# Substitutions in a nanobody against FlbT

The target is the flagellar biosynthesis repressor FlbT from Alphaproteobacteria.

Target sequence: MGLKFRLKPGERLAINGAVVRNPADRVLEIEVMNSAALLHEKDVMQPEQADNFMRRIYLYVQLMLLEPENRLAHGEAFEKMHALARHEAEMKSDGPSLALYEAVADLVRREDYFPALRQIQAVIGRPGFSRPPEN

Starting nanobody, numbered sequentially along the chain: DVQLVESGGGVVQPGGSLRLSCVASGYTFSRYDFGWYRQAPGKEREKVAHIIVGDITIYADSAKGRFTISRDESKNTVYLQMNSLRPEDTAAYYCRARRVFTGEDYWGQGTLVTVSS

In silico complex, binder last:
């Protein structure tokens, strides 16, 4: 018994770092038979979207999920950005952001990357909804 | 589309330095992650260095401490500064621009680096 999901025409999905696209003009149903790192295109942040601390944190967590071979370097980037983001939230007395950053860091340190992304999405929404049409 | 043109390759003695340049097309520069790859004769192409948003840099173990990737957005150029070069660094070096998840993946024509006595 595998995990099933649906791809609309043209939709893309990351699976363990590979990107697959539904090239058909109809919905495809795909079953993933074992554990995999999955990220739908609507959850993918592109580099140009990462224009503040919270979005940059999202991007680095996304990279740790999608590029495990570079996880150490991306994790180092995450910790640096997290420290800056926490400092800013502390200076602004922004309790909600501080709590979010702490929750995200706890999840990242447990390698629970997708739940960490979901925590950030509760504030910024899914990155794919705000992207302009593809060139 | 992105177009990439590498330059700066050449012949250098062991211990020497070279600076590779990769000029990228126009106003799309900020949309892409950039990297340098190399391919020695008879070997598979391998990642050397990568630069992402926020100027975060990632290096292969063979490059750490010797090579530096950087970019100058005003010139639409990505650089690879190579110091303390060794004969095993001899390869064709390629610039790559990609945008994760869109399938956009652009390569330059390559520039040859030869490190020999």
């Amino acid at each position: 018994m595998g995990l099933k999901f649906r791809l609309k025409p043209g939709e893309r999905l990351a699976i363990n770092g590979a990107v697959v696209r539904n090239p058909a003009d109809r919905v495809l149903e795909i079953e993933v038979m074992n554990s995999a790192a999955l990220l739908h295109e609507k959850d993918v942040m592109q580099p140009e979207q990462a224009d503040n601390f919270m979005r940059r944190i999202y991007l680095y967590v996304q990279l740790m999920l999608l590029e495990p071979e570079n996880r150490l370097a991306h994790g180092e980037a995450f910790e640096k950005m997290h420290a800056l983001a926490r400092h800013e939230a502390e200076m602004k007395s922004d309790g909600p952001s501080l709590a979010l950053y702490e929750a995200v860091a706890d999840l990242v340190r447990r390698e629970d990357y997708f739940p960490a992304l979901r925590q950030i999405q509760a504030v910024i929404g899914r990155p794919g909804f705000s992207r302009p049409p593809e060139n | 589309d992105v177009q990439l043109v590498e330059s700066g390759g050449g012949v250098v003695q062991p211990g020497g330095s070279l600076r590779l340049s990769c000029v990228a097309s126009g106003y799309t520069f900020s949309r892409y992650d950039f990297g340098w790859y190399r391919q020695a004769p008879g070997k598979e192409r391998e990642k050397v260095a990568h630069i992402i948003v926020g100027d975060i840099t990632i290096y292969a173990d063979s490059a750490k401490g010797r090579f530096t990737i950087s970019r100058d957005e005003s010139k639409n150029t990505v650089y690879l500064q190579m110091n303390s070069l060794r004969p095993e660094d001899t390869a064709a070096y390629y610039c790559r621009a990609r945008r994760v998840f869109t399938g956009e993946d652009y390569w330059g024509q390559g520039t040859l680096v030869t490190v020999s006595s």

All structures and binding effects described here are computed rather than measured.

## I58L, R98Y and R99G

In the starting binder, the first parent, Ile58 (CDR2) rests on target Asn70 and Ala73, while Arg98 and Arg99 (CDR3) form salt bridges with target Glu67 and Glu48. Carrying these substitutions, the binder is predicted to bind worse than the parent. No reliable pose emerges, though losing both charge pairs is a plausible cause.

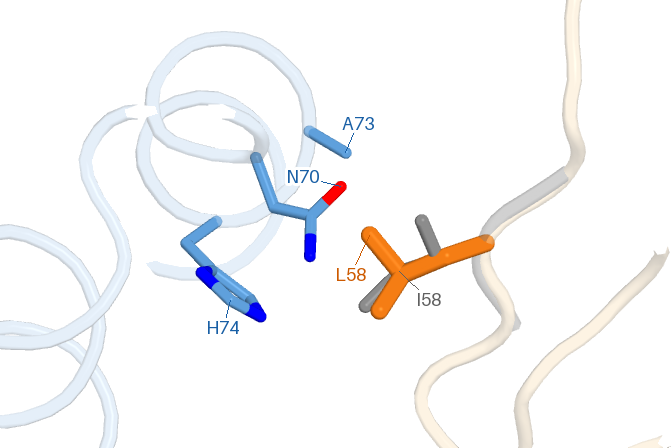
I58L overlaid on the parent's pose, with the old side chain gray, the new one orange, and target Asn70, Ala73 and His74 blue. Each close-up shows one of several predicted models, with close polar atoms joined by dashes; some don't hold up in repeat predictions, and the text doesn't count them.

## S30H, R31Y and F101Y

Binder Ser30 (CDR1) grazes target Glu48, and Arg31 lies against it. Binder Phe101 sits among target residues including Arg12, Ala14, Val19 and Val44. According to the prediction, this candidate binds worse than the parent. Its placement is uncertain, so contacts cannot explain the decline.

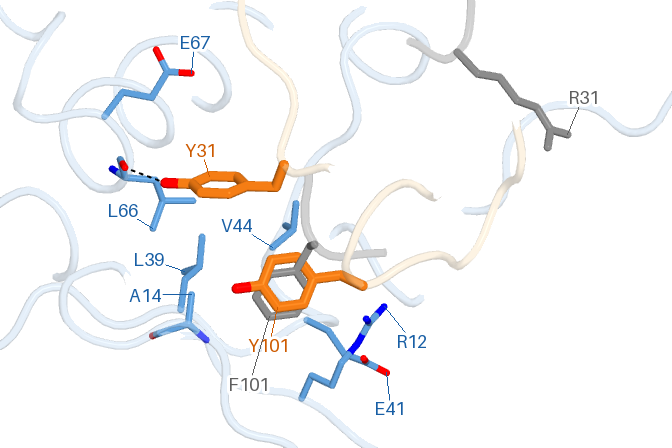
F101Y and R31Y, with target Arg12, Ala14, Glu41 and Val44.

## D33S, I56T and R99Y

Binder Asp33 brushes target Pro47, Ile56 contacts target Tyr60 and Ala77, and Arg99 pairs with target Glu48. With these substitutions, the modelled hold is about unchanged, and the parent stays. All three new residues make only marginal contact, but the pose shifts. Gains elsewhere, including a salt bridge from binder Arg98 to target Glu69, may offset the losses.

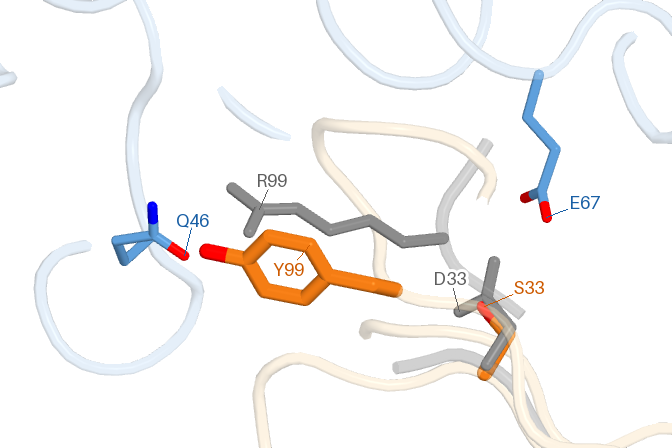
R99Y and D33S, with the parent overlaid on the new pose beside target Gln46 and Glu67.

## D55Y and V100L

Binder Asp55 (CDR2) has no stable contact, while the Val100 backbone (CDR3) hydrogen-bonds to target Gln46. This candidate should bind more tightly than the parent, and replaces it. Leu100 keeps the backbone bond and reaches target Pro47, and Tyr55 lies against target Arg56. Added packing from either larger side chain could explain the gain.

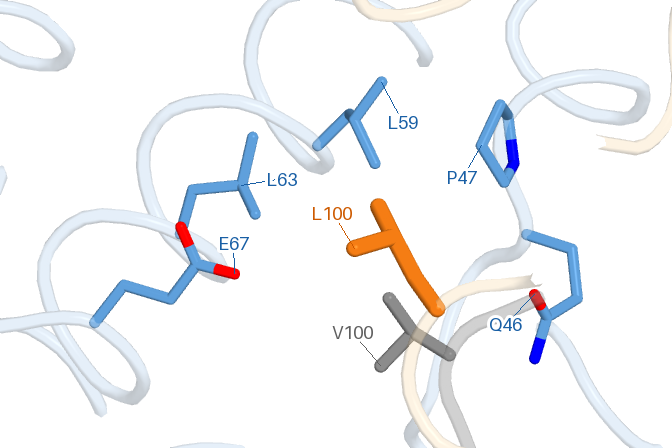
V100L, with target Gln46, Pro47, Leu59 and Leu63.

## I58L, T102L and E104P

Binder Ile58 now contacts target Ala73. In CDR3, Thr102 skims target Arg12, Val19 and Gln46, and Glu104 has no lasting partner. Carrying these substitutions, the binder is predicted to bind far better and becomes the parent.

Leu102 nestles against target Arg12, Glu41, Val44 and Gln46, with a backbone hydrogen bond to Arg12. Leu58 meets target Asn70, while Pro104 makes no steady contact but may stiffen the loop. Binder Tyr55 gains packing against target Leu63 and His74 and a hydrogen bond to the latter, although Arg98 loses its salt bridge. Closer packing by both loops probably helps, but no substitution can be credited alone.

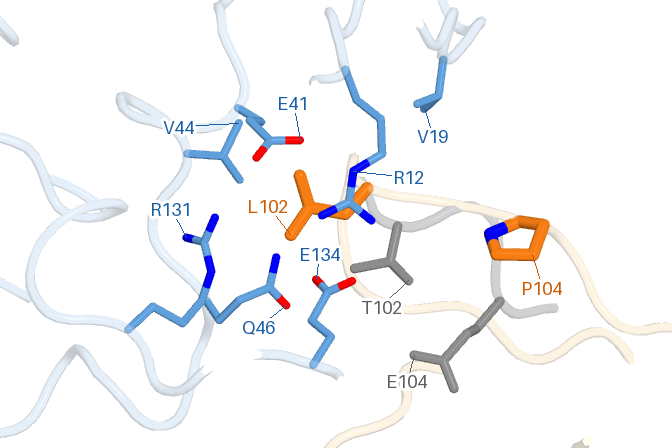
T102L and E104P, with target Arg12, Glu41, Val44 and Gln46.

## Y55E and F101I

In the new parent, Tyr55 lies against target Tyr60, Leu63, His74 and Ala77, and Phe101 against target Val44, Gln62, Leu63 and Leu66. The prediction has this candidate binding far worse. Glu55 disengages, and Ile101 retains only Val44 and Leu66. A carboxylate and a smaller, branched side chain probably cover these largely nonpolar patches poorly.

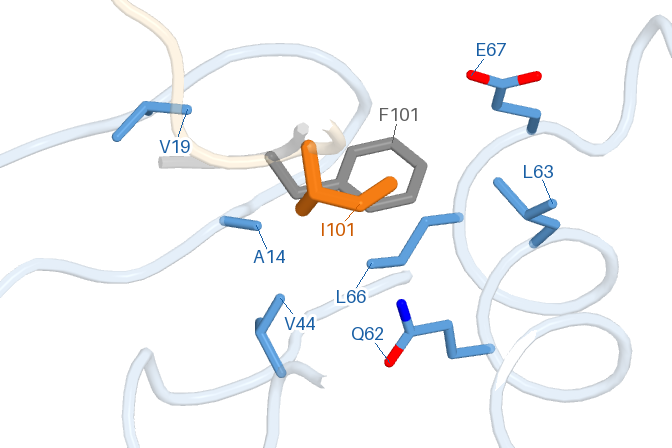
F101I, with target Val44, Gln62, Leu63 and Leu66.

## Y55H, L100S and G103D

Binder Tyr55 hydrogen-bonds to target His74, Leu100 covers target Pro47 and Leu63, and Gly103 grazes target Arg12 and Val19. With these substitutions, the computed hold loosens sharply. No dependable pose results, but the more polar replacements may sacrifice hydrophobic packing.

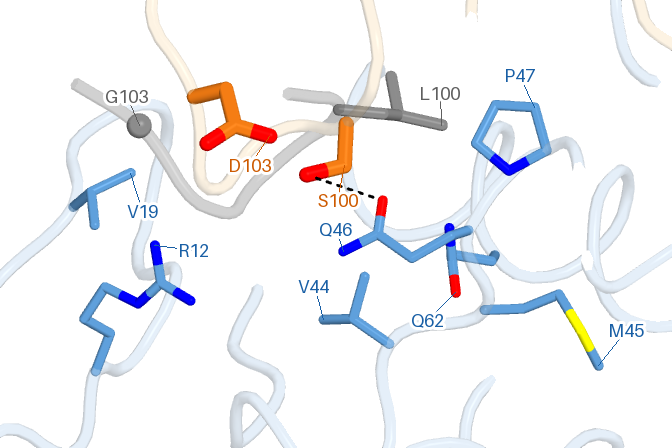
L100S and G103D, with target Arg12, Val19, Gln46 and Pro47.

## F101M and L102Q

Binder Phe101 and Leu102 both touch target Val44, and Leu102 also bonds to target Arg12. This candidate should bind far less tightly than the parent. Met101 moves toward target Ala14 and Val19 and takes over the Arg12 backbone bond, leaving Gln102 with only glancing contacts. New salt bridges elsewhere apparently cannot compensate for the rearranged packing.

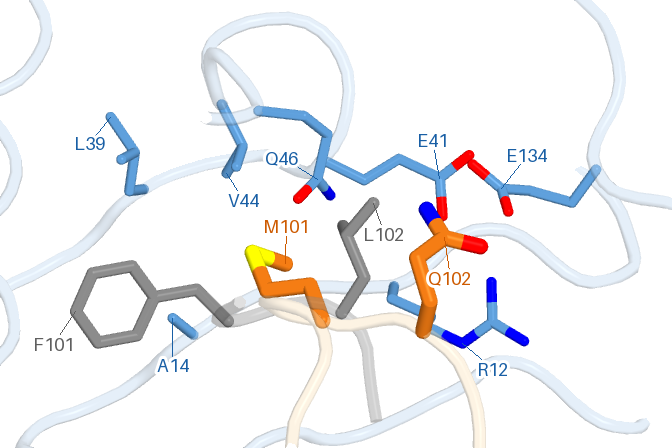
F101M and L102Q, with target Arg12, Ala14, Glu41 and Val44.

## F34Y and F101L

Binder Phe34 (CDR1) has no stable target contact, whereas Phe101 reaches target Leu63 and its neighbours. Carrying both substitutions, the binder is expected to bind far worse than the parent. Tyr34 remains unengaged, and Leu101 keeps target Val44, Gln62 and Leu66 but loses Leu63. Leucine may underfill the site, although an effect of Tyr34 within the binder is also possible.

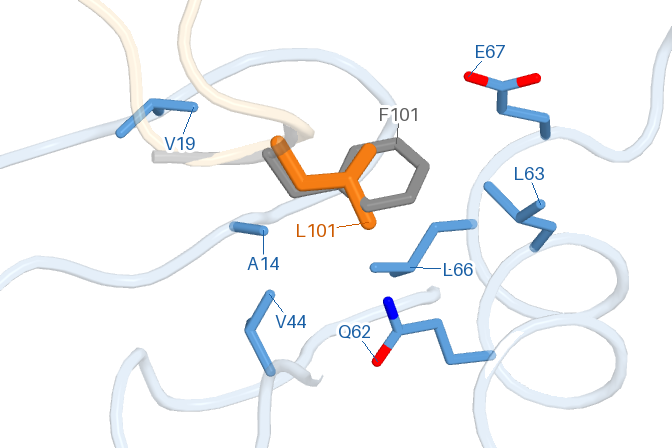
F101L, with target Val44, Gln62, Leu63 and Leu66.

## G54V, Y55Q and I56L

In CDR2, Gly54 brushes target Tyr60, Tyr55 spans the patch around target His74, and Ile56 contacts target Ala73. According to the prediction, this candidate binds worse than the parent. Val54 and Gln55 find no steady partners, while Leu56 reaches Tyr60. That contact and new salt bridges from CDR3 may partly cushion the loss of the tyrosine.

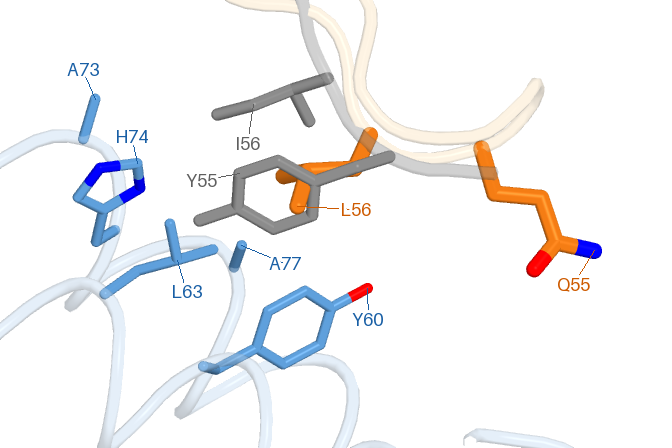
Y55Q and I56L, with target Tyr60, Leu63, Ala73 and His74.

## R31A, G54N and F101L

Binder Arg31 rests on target Glu48, Gly54 skims target Tyr60, and Phe101 adjoins target Leu63. With these substitutions, the modelled hold is much looser than the parent's. Ala31 scarcely reaches Glu48, Asn54 has no lasting contact, and Leu101 again misses Leu63. Binder Leu102 also releases target Arg12, suggesting that the disturbance spreads beyond the substituted positions.

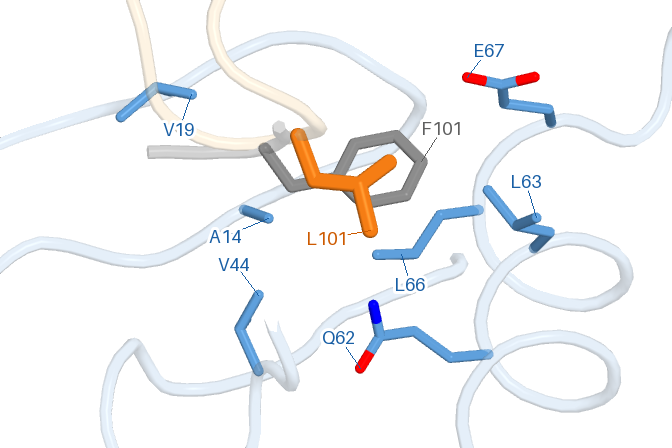
F101L, with target Val19, Val44, Leu63 and Leu66.

## R31A and F101L

This candidate keeps Gly54 while replacing binder Arg31, beside target Glu48, and Phe101, beside target Val44 and Leu63. It should bind far less tightly than the parent. Its pose is unresolved, but the result indicates that a large loss does not require G54N.

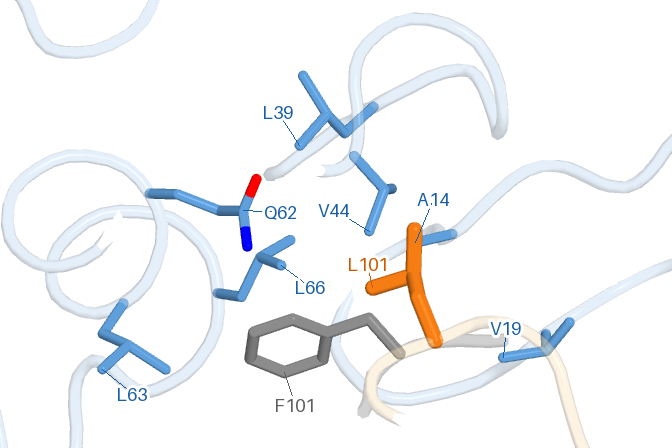
F101L, with target Leu39, Val44, Leu63 and Leu66.

## Y55F, R99W and F101L

Binder Tyr55 hydrogen-bonds to target His74, Arg99 engages target Gln46 and Glu48, and Phe101 contacts target Leu63. Carrying these substitutions, the binder is predicted to bind far worse than the parent. Phe55 only grazes target Arg56 and Tyr60, hinting that the hydroxyl helps seat the ring. Trp99 packs more widely but forfeits the salt bridge. Leu101 misses Leu63, and since every candidate containing it drops steeply, it is a likely contributor.

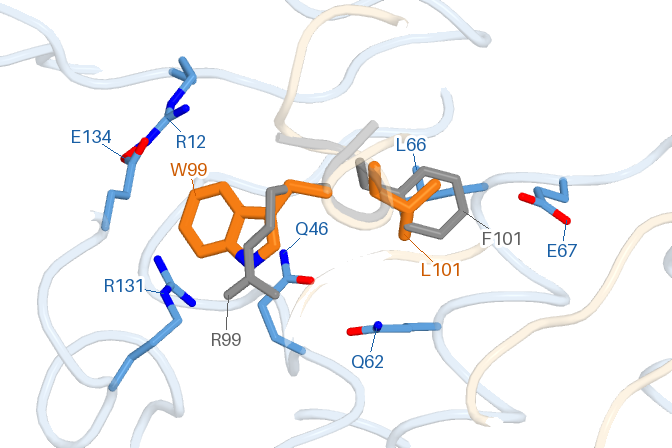
F101L and R99W, with target Arg12, Gln46, Leu66 and Arg131.

## Y55H and L100Y

Binder Tyr55 and Leu100 share target Leu63, and also touch target His74 and Pro47, respectively. The prediction places this candidate's binding far below the parent's. Tyr100 packs broadly and hydrogen-bonds to target Gln62, but binder Phe101 loses target Val44 and Gln62, and His55 disengages. The bulkier Tyr100 may crowd its neighbour, while histidine may be too short or polar at position 55.

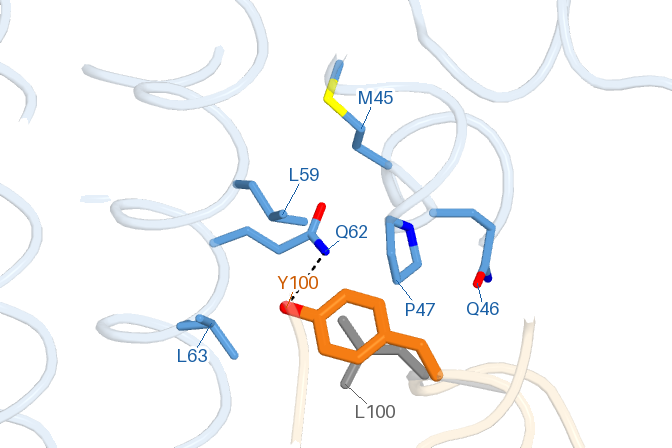
L100Y, with target Met45, Pro47, Leu59 and Gln62.

## Y55D, L100V and L102S

Binder Tyr55, Leu100 and Leu102 cover patches around target His74, Pro47 and Val44, respectively. With these substitutions, the computed hold weakens greatly relative to the parent. The binder cannot be placed with confidence, but shrinking all three side chains probably removes much of the buried surface.

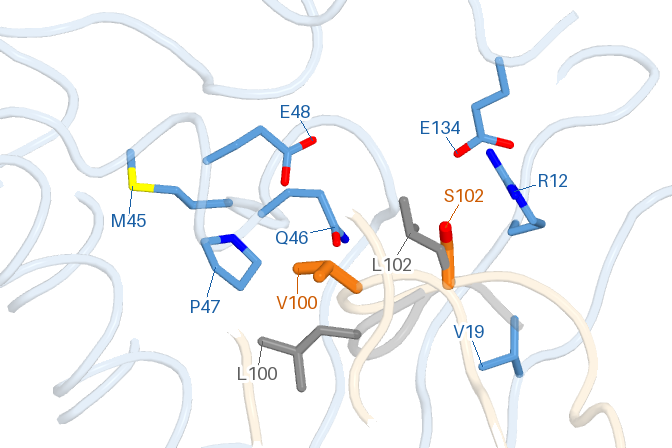
L102S and L100V overlaid on the parent's pose, with target Arg12, Gln46 and Pro47.

## D33I and R99Y

Binder Asp33 lightly touches target Pro47. Binder Arg99 bonds to target Gln46 and Glu48, though it lies near the like charge of target Arg131. This candidate should bind far less tightly than the parent. Ile33 has no stable partner, Tyr99 rests on target Glu134, and binder Tyr55 loses target His74 and Ala77. R99Y appeared earlier without a net loss, so any cost probably depends on the pose and accompanying substitutions.

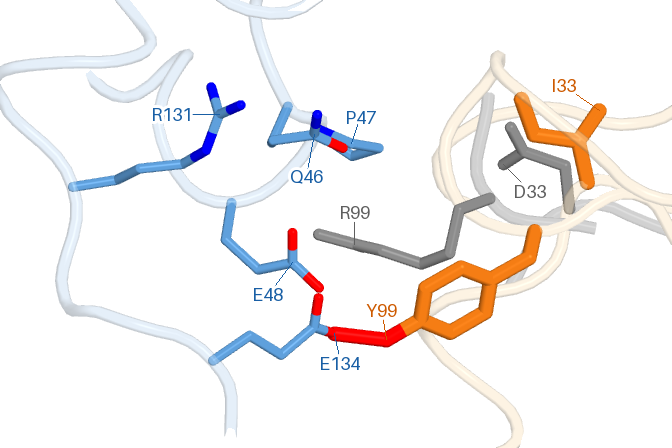
R99Y and D33I, with target Gln46, Pro47, Glu48 and Glu134.

## Y55G, L100I and L102I

Binder Tyr55 lies against target Tyr60 and His74, while Leu100 and Leu102 make backbone bonds to target Gln46 and Arg12. Carrying these substitutions, the binder is expected to bind far worse than the parent. No trustworthy pose is available. Removing the ring may suffice, and beta-branched isoleucines might also strain the loop.

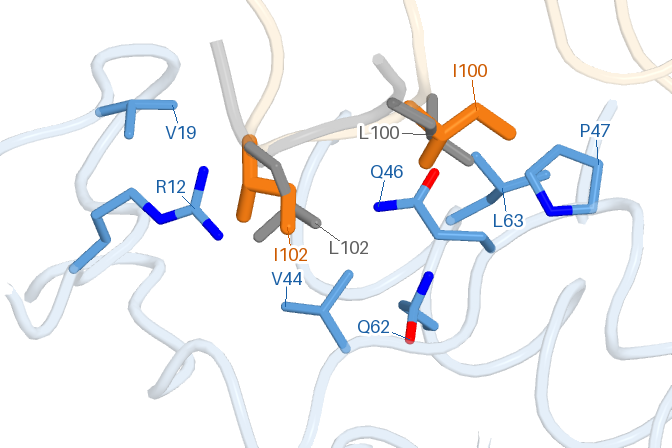
L102I and L100I, with target Arg12, Val44, Gln46 and Pro47.

## Y55N, L58N and F101S

Binder Tyr55 and Phe101 both contact target Leu63, and Leu58 meets target Asn70. According to the prediction, this candidate binds far worse than the parent. Its contacts are uncertain, but small polar residues are unlikely to replace the packing of two aromatic rings.

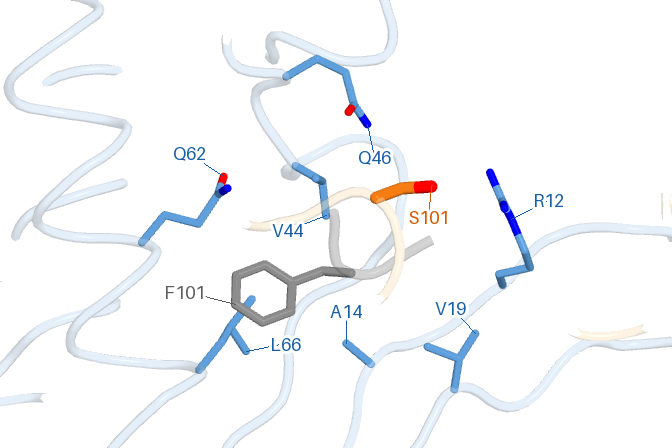
F101S, with target Val44, Gln62 and Leu66.

## The final design

The best design carries D55Y, I58L, V100L, T102L and E104P. It is predicted to bind far better than the starting nanobody, with moderate confidence in the modelled interface.

Final sequence: DVQLVESGGGVVQPGGSLRLSCVASGYTFSRYDFGWYRQAPGKEREKVAHIIVGYITLYADSAKGRFTISRDESKNTVYLQMNSLRPEDTAAYYCRARRLFLGPDYWGQGTLVTVSS

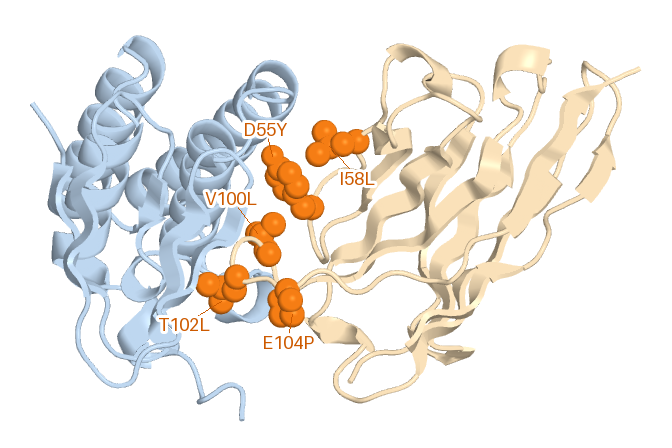
The final complex, with the target pale blue, the binder pale orange and the substituted side chains as orange spheres.

The predictions favor a hydrophobic CDR3 stretch of Leu100, Phe101 and Leu102, covering target Val44, Pro47, Leu63 and Leu66 and making backbone bonds to target Gln46 and Arg12. In CDR2 they favor Tyr55, which both packs against the target's helices and hydrogen-bonds to its His74. Binder Arg99 and framework Lys47 add salt bridges to target Glu48 and Glu69, although position 47 is untested.

Because every candidate combines substitutions, these preferences are inferences. The predictions argue against replacing the binder's Tyr55 or Phe101, even with similar residues, and against small or polar side chains at positions 100 and 102. Extra salt bridges do not appear to make up for lost packing at these positions.